Mutating a nanobody against a Halomonadaceae cyclodeaminase/cyclohydrolase family protein

The target, a cyclodeaminase/cyclohydrolase family protein from Halomonadaceae: MNPVKSVWDMSLETFREVTRTRGTPGCGAVAAVTADLGLALVLKGLGLSQAKAEKKGDETAPHQALIERGEALLEALVEHAQEDVEAFEAYMAASKQVEEDTNRDLQAAVSRINRVPLAIAEVCNDALALSIKALPLTVDYLQSDIRAGGRLLHGGLSAVLLSVDANLSSIEDREEQTRLAKSRRGFQQEADRQLANLEARE

The starting nanobody, numbered sequentially along its chain: QVQLVETGGGLVQPGGSLKLSCAASGSISSFNILGWYRQAPGKQRELVATMFANGFAYSEDSVKGRFTISRDNAKNTVYLQMNSLKPEDTAVYYCNARRFSGGVVNYWGQGTQVTVSS

Modelled complex:
């Protein structure tokens, strides 16, 4: 069996084609890649603004703090995109057997595929919060990168939560279904509030 | 409880085609995994084709390119289109559906016989 390559080793052309034709990359991985690129736009605007502030002799400690936080979030989204692919591959492999002694592997695989989308949503909300703080530190002509990045982060979160919704429809335990639905609504509501905040600063 | 009933089996000549149907007594949109399995006399049951909730489907190597799983949610029916049938495809074909609810719940049909013989 060939080693599993990272989604980040694919050309964009290959990533597009396998997304269209394969079971993975799916919604979670695509959402995480989209969010990661959105955050990259935020950090571009912030980093160039830091350089301009340095040239003027202005304080840059606030820029540096946000850049360090944002770089950690970039890395988290890189890891989550890969985790989403690996989780679905494990799920496909576990699903081939229906015997009772393979049910534990399938249950573990299902649990993994449900956790990754929520982790992606959490990072997207953290990155949205960072984007709001970045905007006043960003020079005017770069603020569109911050706002565009914020919209991509919100879109990534909104898309990945549809994976959670798909699983809700198949949960027969009403209490578990209610808890997950509440959690997913909470992530979406926070993202909506943060995007509205970001857009109101225009 | 969901009941699954397979139809469409029968006797067919090599190279022929059959389409199996699996009618569910409840909504198939609530299942996480839908599949077709087969068991030839004296052999273990083996996977033929799988469909996941996200719509991704595949067929095992032995039938790849010849068998296709599909579904119609409005009719609560899962299908297996079998083309270019070979004597080696002779088996009882079973529909399987799996739902996750605190664990894995399997539903099986009673099976339909497919016989490929000249």
């Amino acid at each position: 069996m060939n080693p599993v390559k990272s989604v980040w080793d694919m050309s964009l052309e290959t990533f597009r084609e396998v997304t269209r034709t394969r079971g993975t990359p799916g919604c979670g991985a695509v959402a995480a890649v989209t969010a990661d690129l959105g955050l990259a736009l935020v950090l571009k605007g912030l980093g160039l603004s830091q350089a301009k502030a340095e040239k003027k002799g202005d304080e840059t400690a606030p820029h540096q703090a946000l850049i360090e936080r944002g770089e950690a979030l970039l890395e988290a989204l890189v890891e989550h995109a890969q985790e989403d692919v690996e989780a679905f591959e494990a799920y496909m492999a576990a699903s081939k057997q229906v015997e009772e002694d393979t049910n534990r592997d399938l249950q573990a695989a299902v649990s993994r595929i449900n956790r990754v989308p929520l982790a992606i949503a959490e990072v997207c909300n953290d990155a949205l919060a960072l984007s709001i703080k970045a905007l006043p530190l960003t020079v005017d002509y770069l603020q569109s990168d911050i706002r565009a990045g914020g919209r991509l982060l919100h879109g990534g979160l909104s898309a990945v939560l549809l994976s959670v919704d798909a699983n809700l429809s198949s949960i027969e335990d009403r209490e578990e279904q209610t808890r997950l639905a509440k959690s997913r609504r909470g992530f979406q509501q926070e993202a909506d509030r943060q995007l509205a905040n970001l857009e109101a600063r225009e | 409880q969901v009941q699954l009933v397979e139809t469409g089996g029968g006797l067919v000549q090599p190279g022929g085609s059959l389409k199996l149907s699996c009618a569910a007594s409840g909504s198939i949109s609530s299942f996480n995994i839908l599949g077709w399995y087969r068991q030839a006399p004296g052999k273990q049951r083996e996977l033929v084709a799988t469909m996941f909730a996200n719509g991704f489907a595949y067929s095992e190597d032995s039938v790849k390119g010849r068998f296709t799983i599909s579904r119609d949610n409005a009719k609560n029916t899962v299908y297996l289109q079998m083309n270019s049938l070979k004597p080696e495809d002779t088996a009882v074909y079973y529909c399987n559906a799996r739902r996750f609810s605190g664990g894995v719940v399997n539903y099986w049909g009673q099976g339909t016989q497919v016989t490929v013989s000249s």

Every structure and outcome here is a computed prediction, and none has been confirmed by experiment.

What does F56->R + G102->L + V104->I do to the starting design?

Prediction: The mutant ranks lower and is set aside. In CDR2, F56 lies against target R22, G23 and M92. Arginine hydrogen bonds to the R22 backbone but gives up M92, and binder Y58 loses target K96. In CDR3, L102 only grazes the target, while I104 trades target N103 for Q107. The new hydrogen bond may not repay the lost packing.

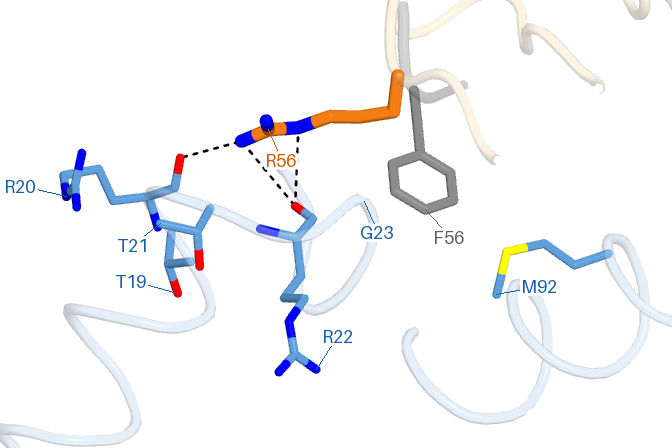
F56->R near target R22, G23 and M92, with the old side chain gray, the new one orange and target residues blue. Dashes in these pictures mark polar contacts in a single prediction; some don't hold up in repeat predictions, and the text doesn't count them.

How does R99->Q + V104->L in CDR3 compare with the start?

Prediction: Predicted affinity falls, so the starting design stays. Binder R99 forms a salt bridge with target E172, whereas neutral glutamine finds no lasting partner. L104 keeps target L106 but leaves N103. Losing the charge pair is a plausible cost in this pose.

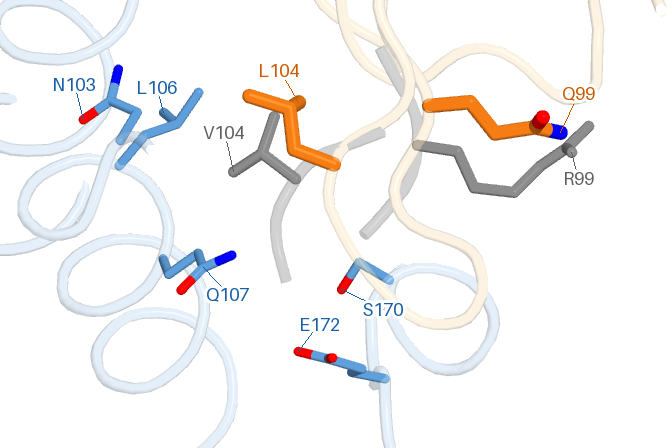
R99->Q and V104->L, with target N103, L106, Q107 and E172.

What about F52->M + Y58->D in CDR2?

Prediction: This is expected to be a much weaker binder and is dropped. No reliable pose emerges, so only the old contacts offer clues. Binder F52 covers F88, Y91, M92 and S95 on a target helix, and Y58 rests against target K96. Aspartate could in principle pair with that lysine, but removing both rings probably sacrifices too much packing.

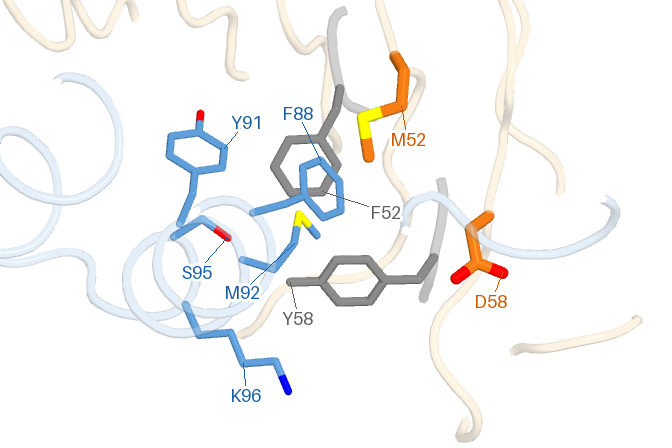
F52->M and Y58->D, with target F88, Y91, M92 and K96.

Next, what happens with S30->T + I33->Q + S101->G?

Prediction: The mutant ranks higher and becomes the best design so far. In CDR1, T30 brushes target S169 and S170, and Q33 adds a hydrogen bond to target Y91 while letting go of L106. In CDR3, S101 rested on target E172, but G101 hydrogen bonds through its backbone to S170, perhaps because glycine allows a closer approach.

The pose also shifts. Binder framework residues Y37, R45 and L47 gain hydrogen bonds to the backbone of target S95, V98 and K96, respectively, while CDR2 loses some packing. No single mutation can take the credit.

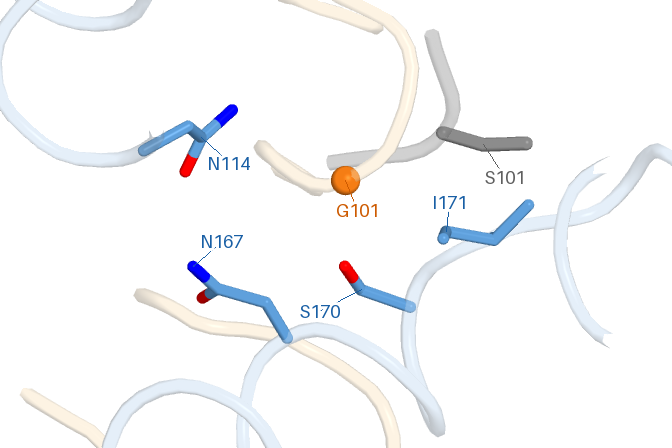
S101->G near target N114, N167 and S170, with the old binder laid onto the new pose.

Building on that design, how does T30->P + Y58->W + R98->E fare?

Prediction: It ranks far lower, has no dependable pose and is discarded. In the best design so far, binder R98 in CDR3 hydrogen bonds to target Y91, while Y58 contacts M92 and hydrogen bonds to K96. Glutamate shortens the former and reverses its charge, and tryptophan removes the latter's hydroxyl. Proline may also constrain CDR1.

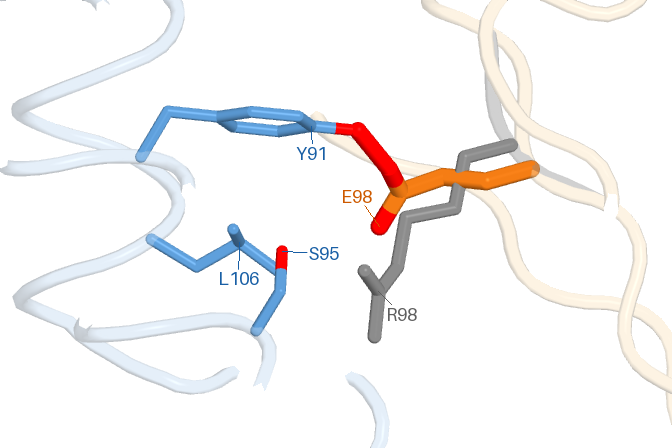
R98->E, with target Y91, S95 and L106.

What is the effect of T30->S + Q33->I + N106->D?

Prediction: Predicted affinity drops sharply, the pose becomes uncertain, and the mutations are left behind. CDR1 returns to its starting sequence, giving up the Q33 side chain that hydrogen bonds to target Y91. Binder N106 in CDR3 had only skimmed target L106. The original CDR1 may suit the shifted pose poorly, though the added charge could also matter.

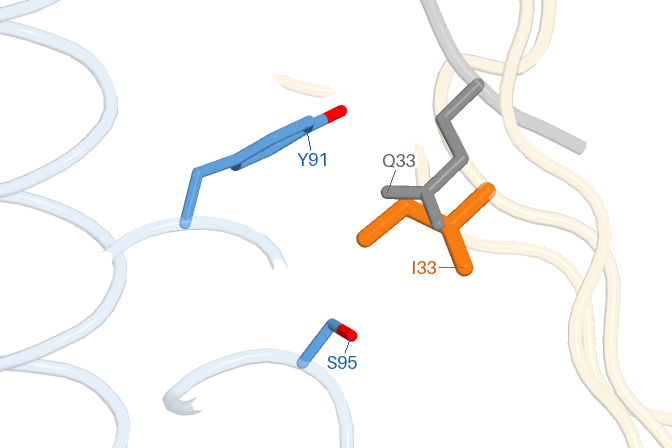
Q33->I, with target Y91 and S95.

Where does Q33->M + R99->Q + V104->L land?

Prediction: Expected to be a stronger binder, it takes over as the best design so far. M33 still lies against target Y91, without the hydrogen bond. Q99 keeps target S170 but loses the E172 salt bridge, and L104 keeps L106, Q107 and V110 but loses a backbone hydrogen bond to Q107. Binder N32 also loses its bond to target S170. In exchange, binder R98 gains packing with target Y91, and F100 reaches I113.

Better packing may outweigh the lost polar contacts. R99->Q + V104->L ranked lower on the starting design, so either the pair depends on its surroundings or M33 compensates for it.

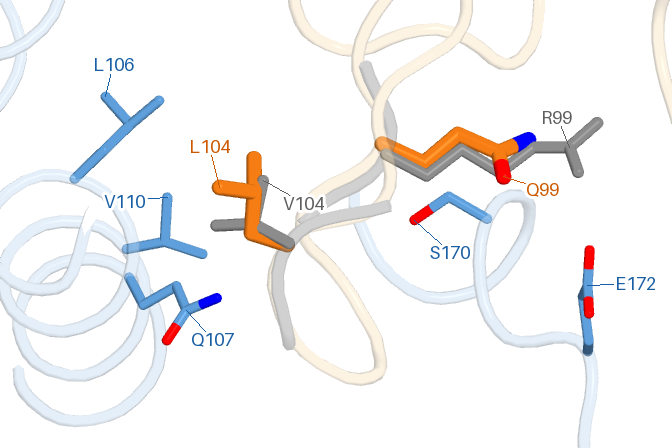
R99->Q and V104->L, with target L106, Q107, V110, S170 and E172.

From there, what does Q99->H + N106->D do?

Prediction: Predicted affinity rises, and this is now the best design so far. H99 stays against target S170 and adds a hydrogen bond to E172, a natural partner for a histidine NH. Binder N32 and Y58 regain hydrogen bonds to target S170 and K96, while framework Q44 loses one to E99. Binder position 106 makes no steady contact before or after, so histidine is the likelier contributor, although it is not tested alone.

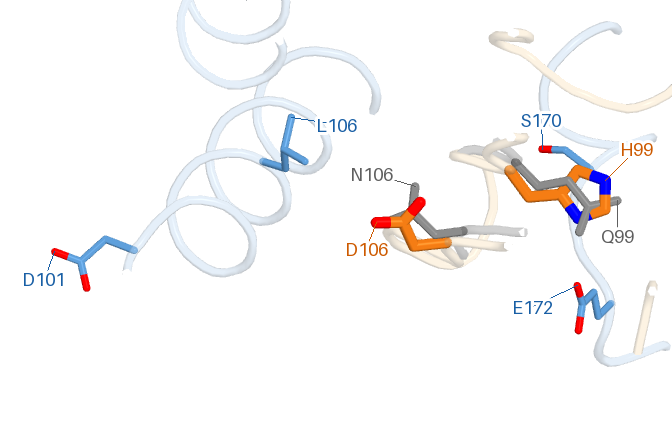
Q99->H and N106->D, with target D101, L106, S170 and E172.

How about N32->H + R98->Y + L104->F?

Prediction: The mutant ranks far lower and is not kept. Its placement is unreliable. Binder N32 had hydrogen bonded to target N167 and S170, R98 to Y91, and L104 had nestled against L106, Q107 and V110. Rigid rings may fit poorly where a small amide and more flexible chains sat.

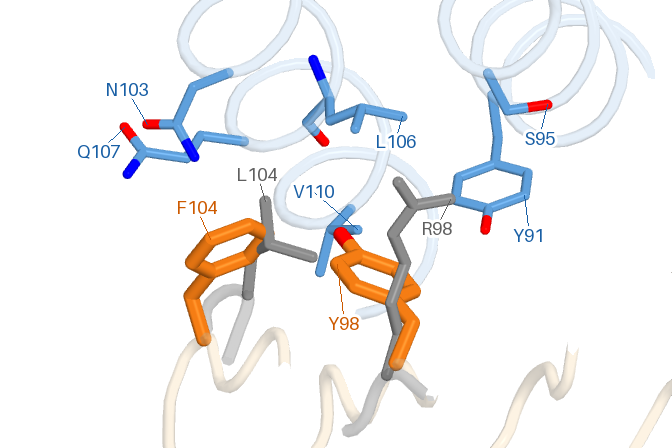
R98->Y and L104->F laid onto the earlier pose, with target Y91, L106, Q107 and V110.

What comes of R98->L + F100->M in CDR3?

Prediction: A much weaker binder is expected, with no trustworthy pose, and the best design so far stands. Binder F100 sits against target Y91, V110 and I113, with its backbone hydrogen bonded to N114. Methionine is hydrophobic but lacks the broad ring, and leucine cannot reproduce the hydrogen bond from R98 to target Y91. Hydrophobicity alone appears insufficient here.

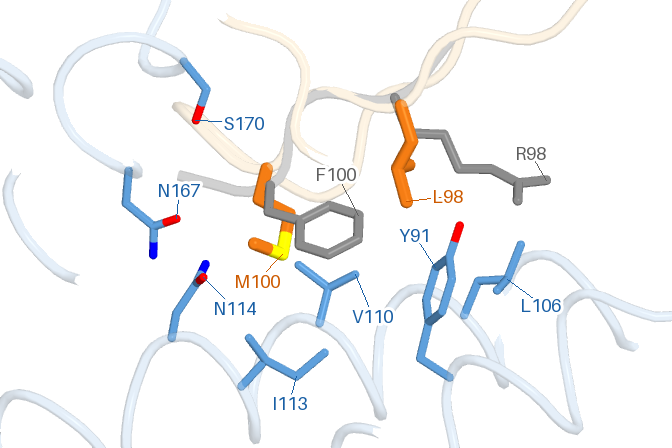
R98->L and F100->M laid onto the earlier pose, with target Y91, V110, I113 and N114.

And T30->V + Y58->F + L104->N?

Prediction: Predicted affinity falls steeply, no clear pose forms, and the mutant is passed over. Valine removes a hydroxyl from binder T30, which touches target S169. Phenylalanine removes one from Y58, which hydrogen bonds to target K96. Asparagine puts a polar amide where leucine met target L106 and V110. Similar sizes evidently need not preserve the interface.

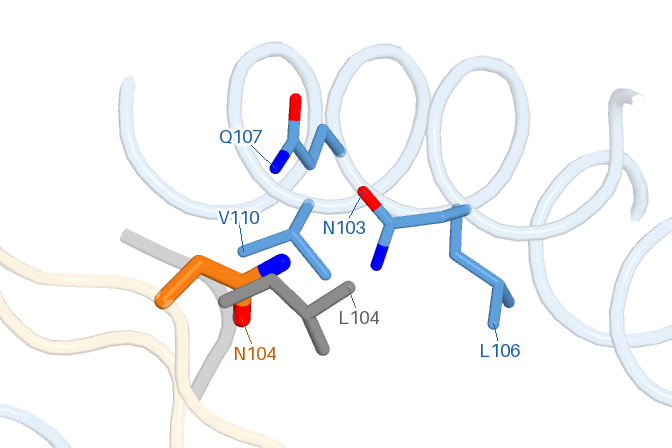
L104->N laid onto the earlier pose, with target L106, Q107 and V110.

What changes with Y58->T + L104->V + V105->Q?

Prediction: This one ranks far lower and goes no further. The nanobody adopts a different pose. T58 scarcely reaches target K96 and loses M92, V104 meets target V98 instead of the helix around Q107, and Q105 loses valine's faint contact with E172. Valine served at 104 in earlier designs, so the shortened residue 58 may be the larger problem.

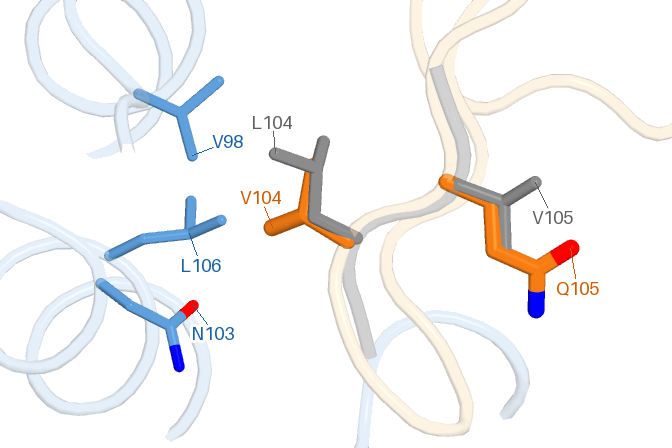
L104->V and V105->Q near target V98, N103 and L106, with the old binder laid onto the new pose.

How does the nanobody respond to H99->Y + F100->Q?

Prediction: It is expected to bind much more weakly, and neither mutation is retained. The pose is unresolved. Tyrosine may be too long to copy the hydrogen bond from H99 to target E172, and polar glutamine seems a poor substitute for F100 against target V110 and I113.

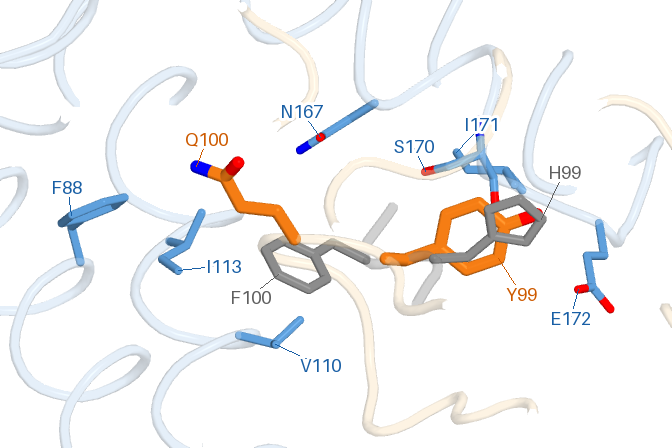
H99->Y and F100->Q laid onto the earlier pose, with target V110, I113, S170 and E172.

What does F52->V + H99->R + L104->D bring?

Prediction: The ranking drops a long way, with no credible pose, so the best design so far is unchanged. Arginine at 99 paired with target E172 in earlier designs, which points suspicion at the other mutations. Valine removes the ring lying against target G23, F88 and M92, and aspartate brings a charge to the hydrophobic L106 and V110.

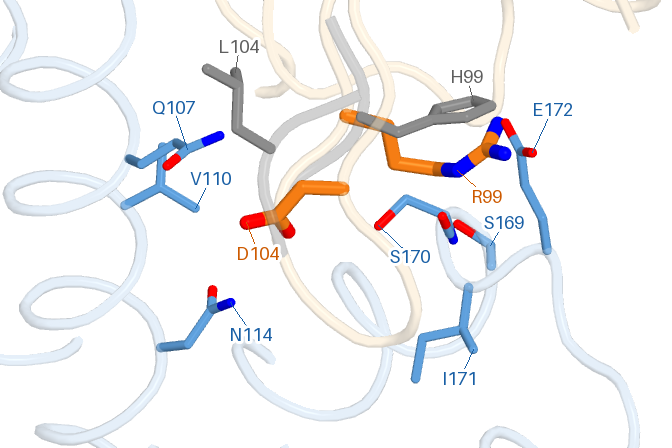
H99->R and L104->D laid onto the earlier pose, with target Q107, V110, S170 and E172.

How does F100->P + G102->R + Y107->Q play out in CDR3?

Prediction: Predicted affinity is far lower, and the mutant, which has no settled pose, is dropped. Proline removes the ring and backbone NH of binder F100, and glutamine replaces Y107, a hydrogen bond partner of target E172. Arginine at 102 might seem suited to nearby target E176, but any benefit is hidden in this combination.

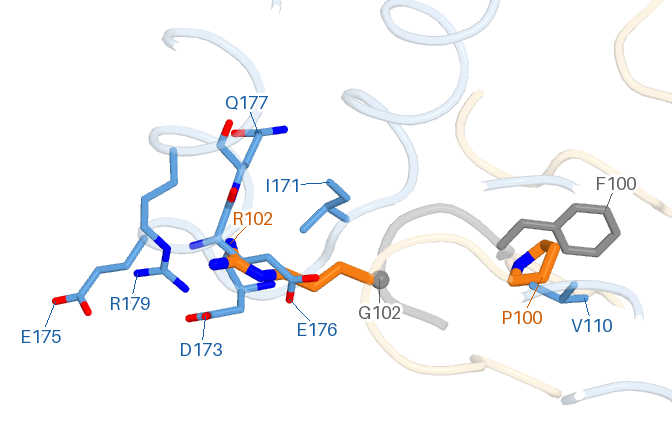
F100->P and G102->R laid onto the earlier pose, with target V110, I171 and E176.

What is the result of N32->L + H99->Y + G102->H?

Prediction: The mutant ranks much lower and is shelved. Its pose cannot be trusted. Leucine's side chain cannot make the hydrogen bonds of binder N32 to target N167 and S170, and tyrosine again replaces the histidine bonded to E172. Binder G102 hardly touches the target, but histidine there could restrict how CDR3 bends.

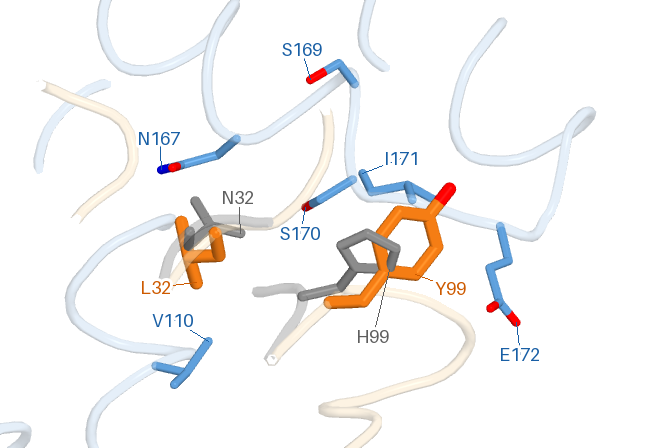
N32->L and H99->Y, with target N167, S170 and E172.

What happens with T50->M + H99->L + G101->L?

Prediction: A far weaker binder is expected, so these mutations are not adopted. New packing does appear: M50 in CDR2 settles against target M92, and L101 meets V164, N167, L168, I171 and L180. However, the hydrogen bonds from binder 99 to target E172 and from binder 101 and N32 to S170 disappear. Binder T30 also leaves target S169, and F52 trades G23 for Y91. The added hydrophobic contact apparently cannot replace this polar network.

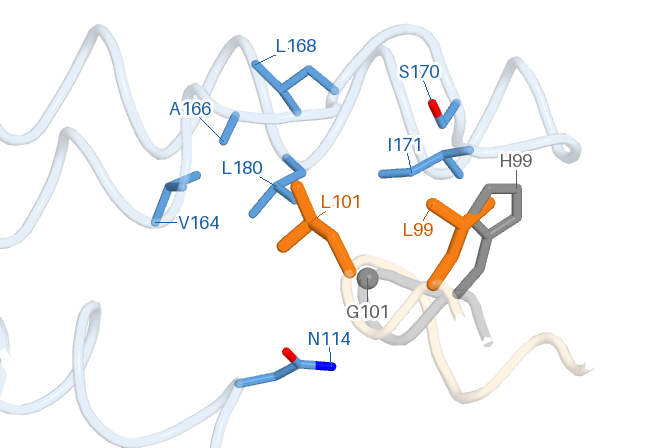
H99->L and G101->L, with target V164, L168, S170, I171 and L180.

Where does F100->G + G102->E leave the design?

Prediction: Predicted affinity falls heavily, no convincing pose remains, and the mutant is set aside. Glycine strips away the side chain that meets target Y91, V110 and I113. Glutamate at binder 102 could also be repelled by target E176.

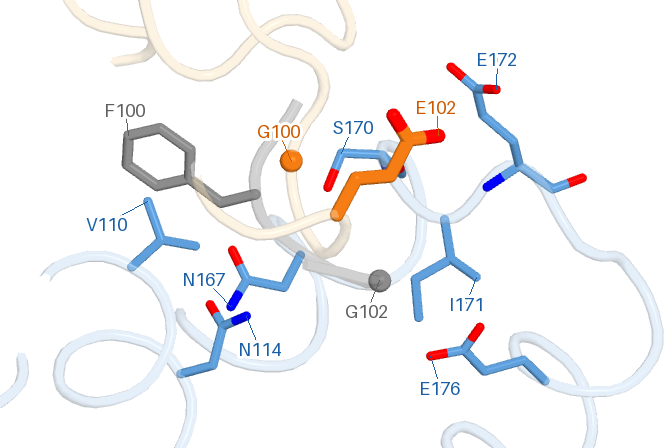
F100->G and G102->E laid onto the earlier pose, with target V110, N114, E172 and E176.

The best design overall is the one reached with Q99->H + N106->D. It ranks far higher than the start, has a confidently predicted interface, and carries S30->T + I33->M + R99->H + S101->G + V104->L + N106->D.

Its sequence: QVQLVETGGGLVQPGGSLKLSCAASGSISTFNMLGWYRQAPGKQRELVATMFANGFAYSEDSVKGRFTISRDNAKNTVYLQMNSLKPEDTAVYYCNARHFGGGLVDYWGQGTQVTVSS

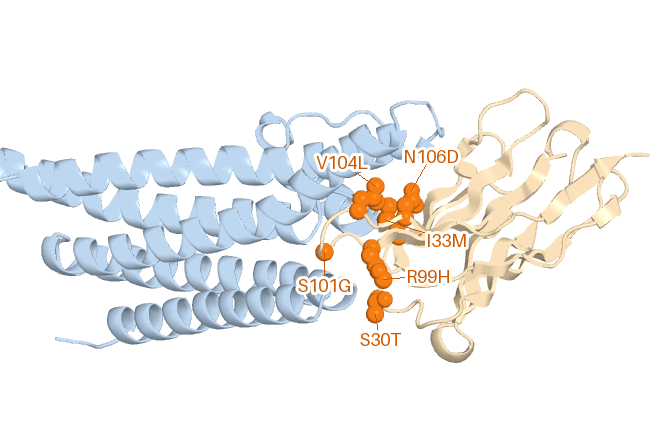
The final complex, with the target pale blue, the binder pale orange and side chains that differ from the start as orange spheres.

So what does this target want? On its helices, the predictions favor aromatic binder residues: F52 against target F88 and M92, Y58 against M92 and K96, and F100 against Y91, V110 and I113. They also favor binder R98 and M33 beside target Y91, and an aliphatic residue such as L104 against L106 and V110.

Around target N167, S170 and E172, they favor hydrogen bonding from binder N32, H99, Y107 and the backbone of G101. The framework contributes too, with Y37, R45 and L47 bonding to the target backbone from S95 to V98, and E60 pairing with target K96.

The predictions disfavor replacing binder F52, Y58, R98 or F100, putting polar groups at 104, adding bulk at 101 or 102, and swapping the polar residues at 32 and 99 for leucine. Since every mutant combines several mutations, these preferences are inferences about each position.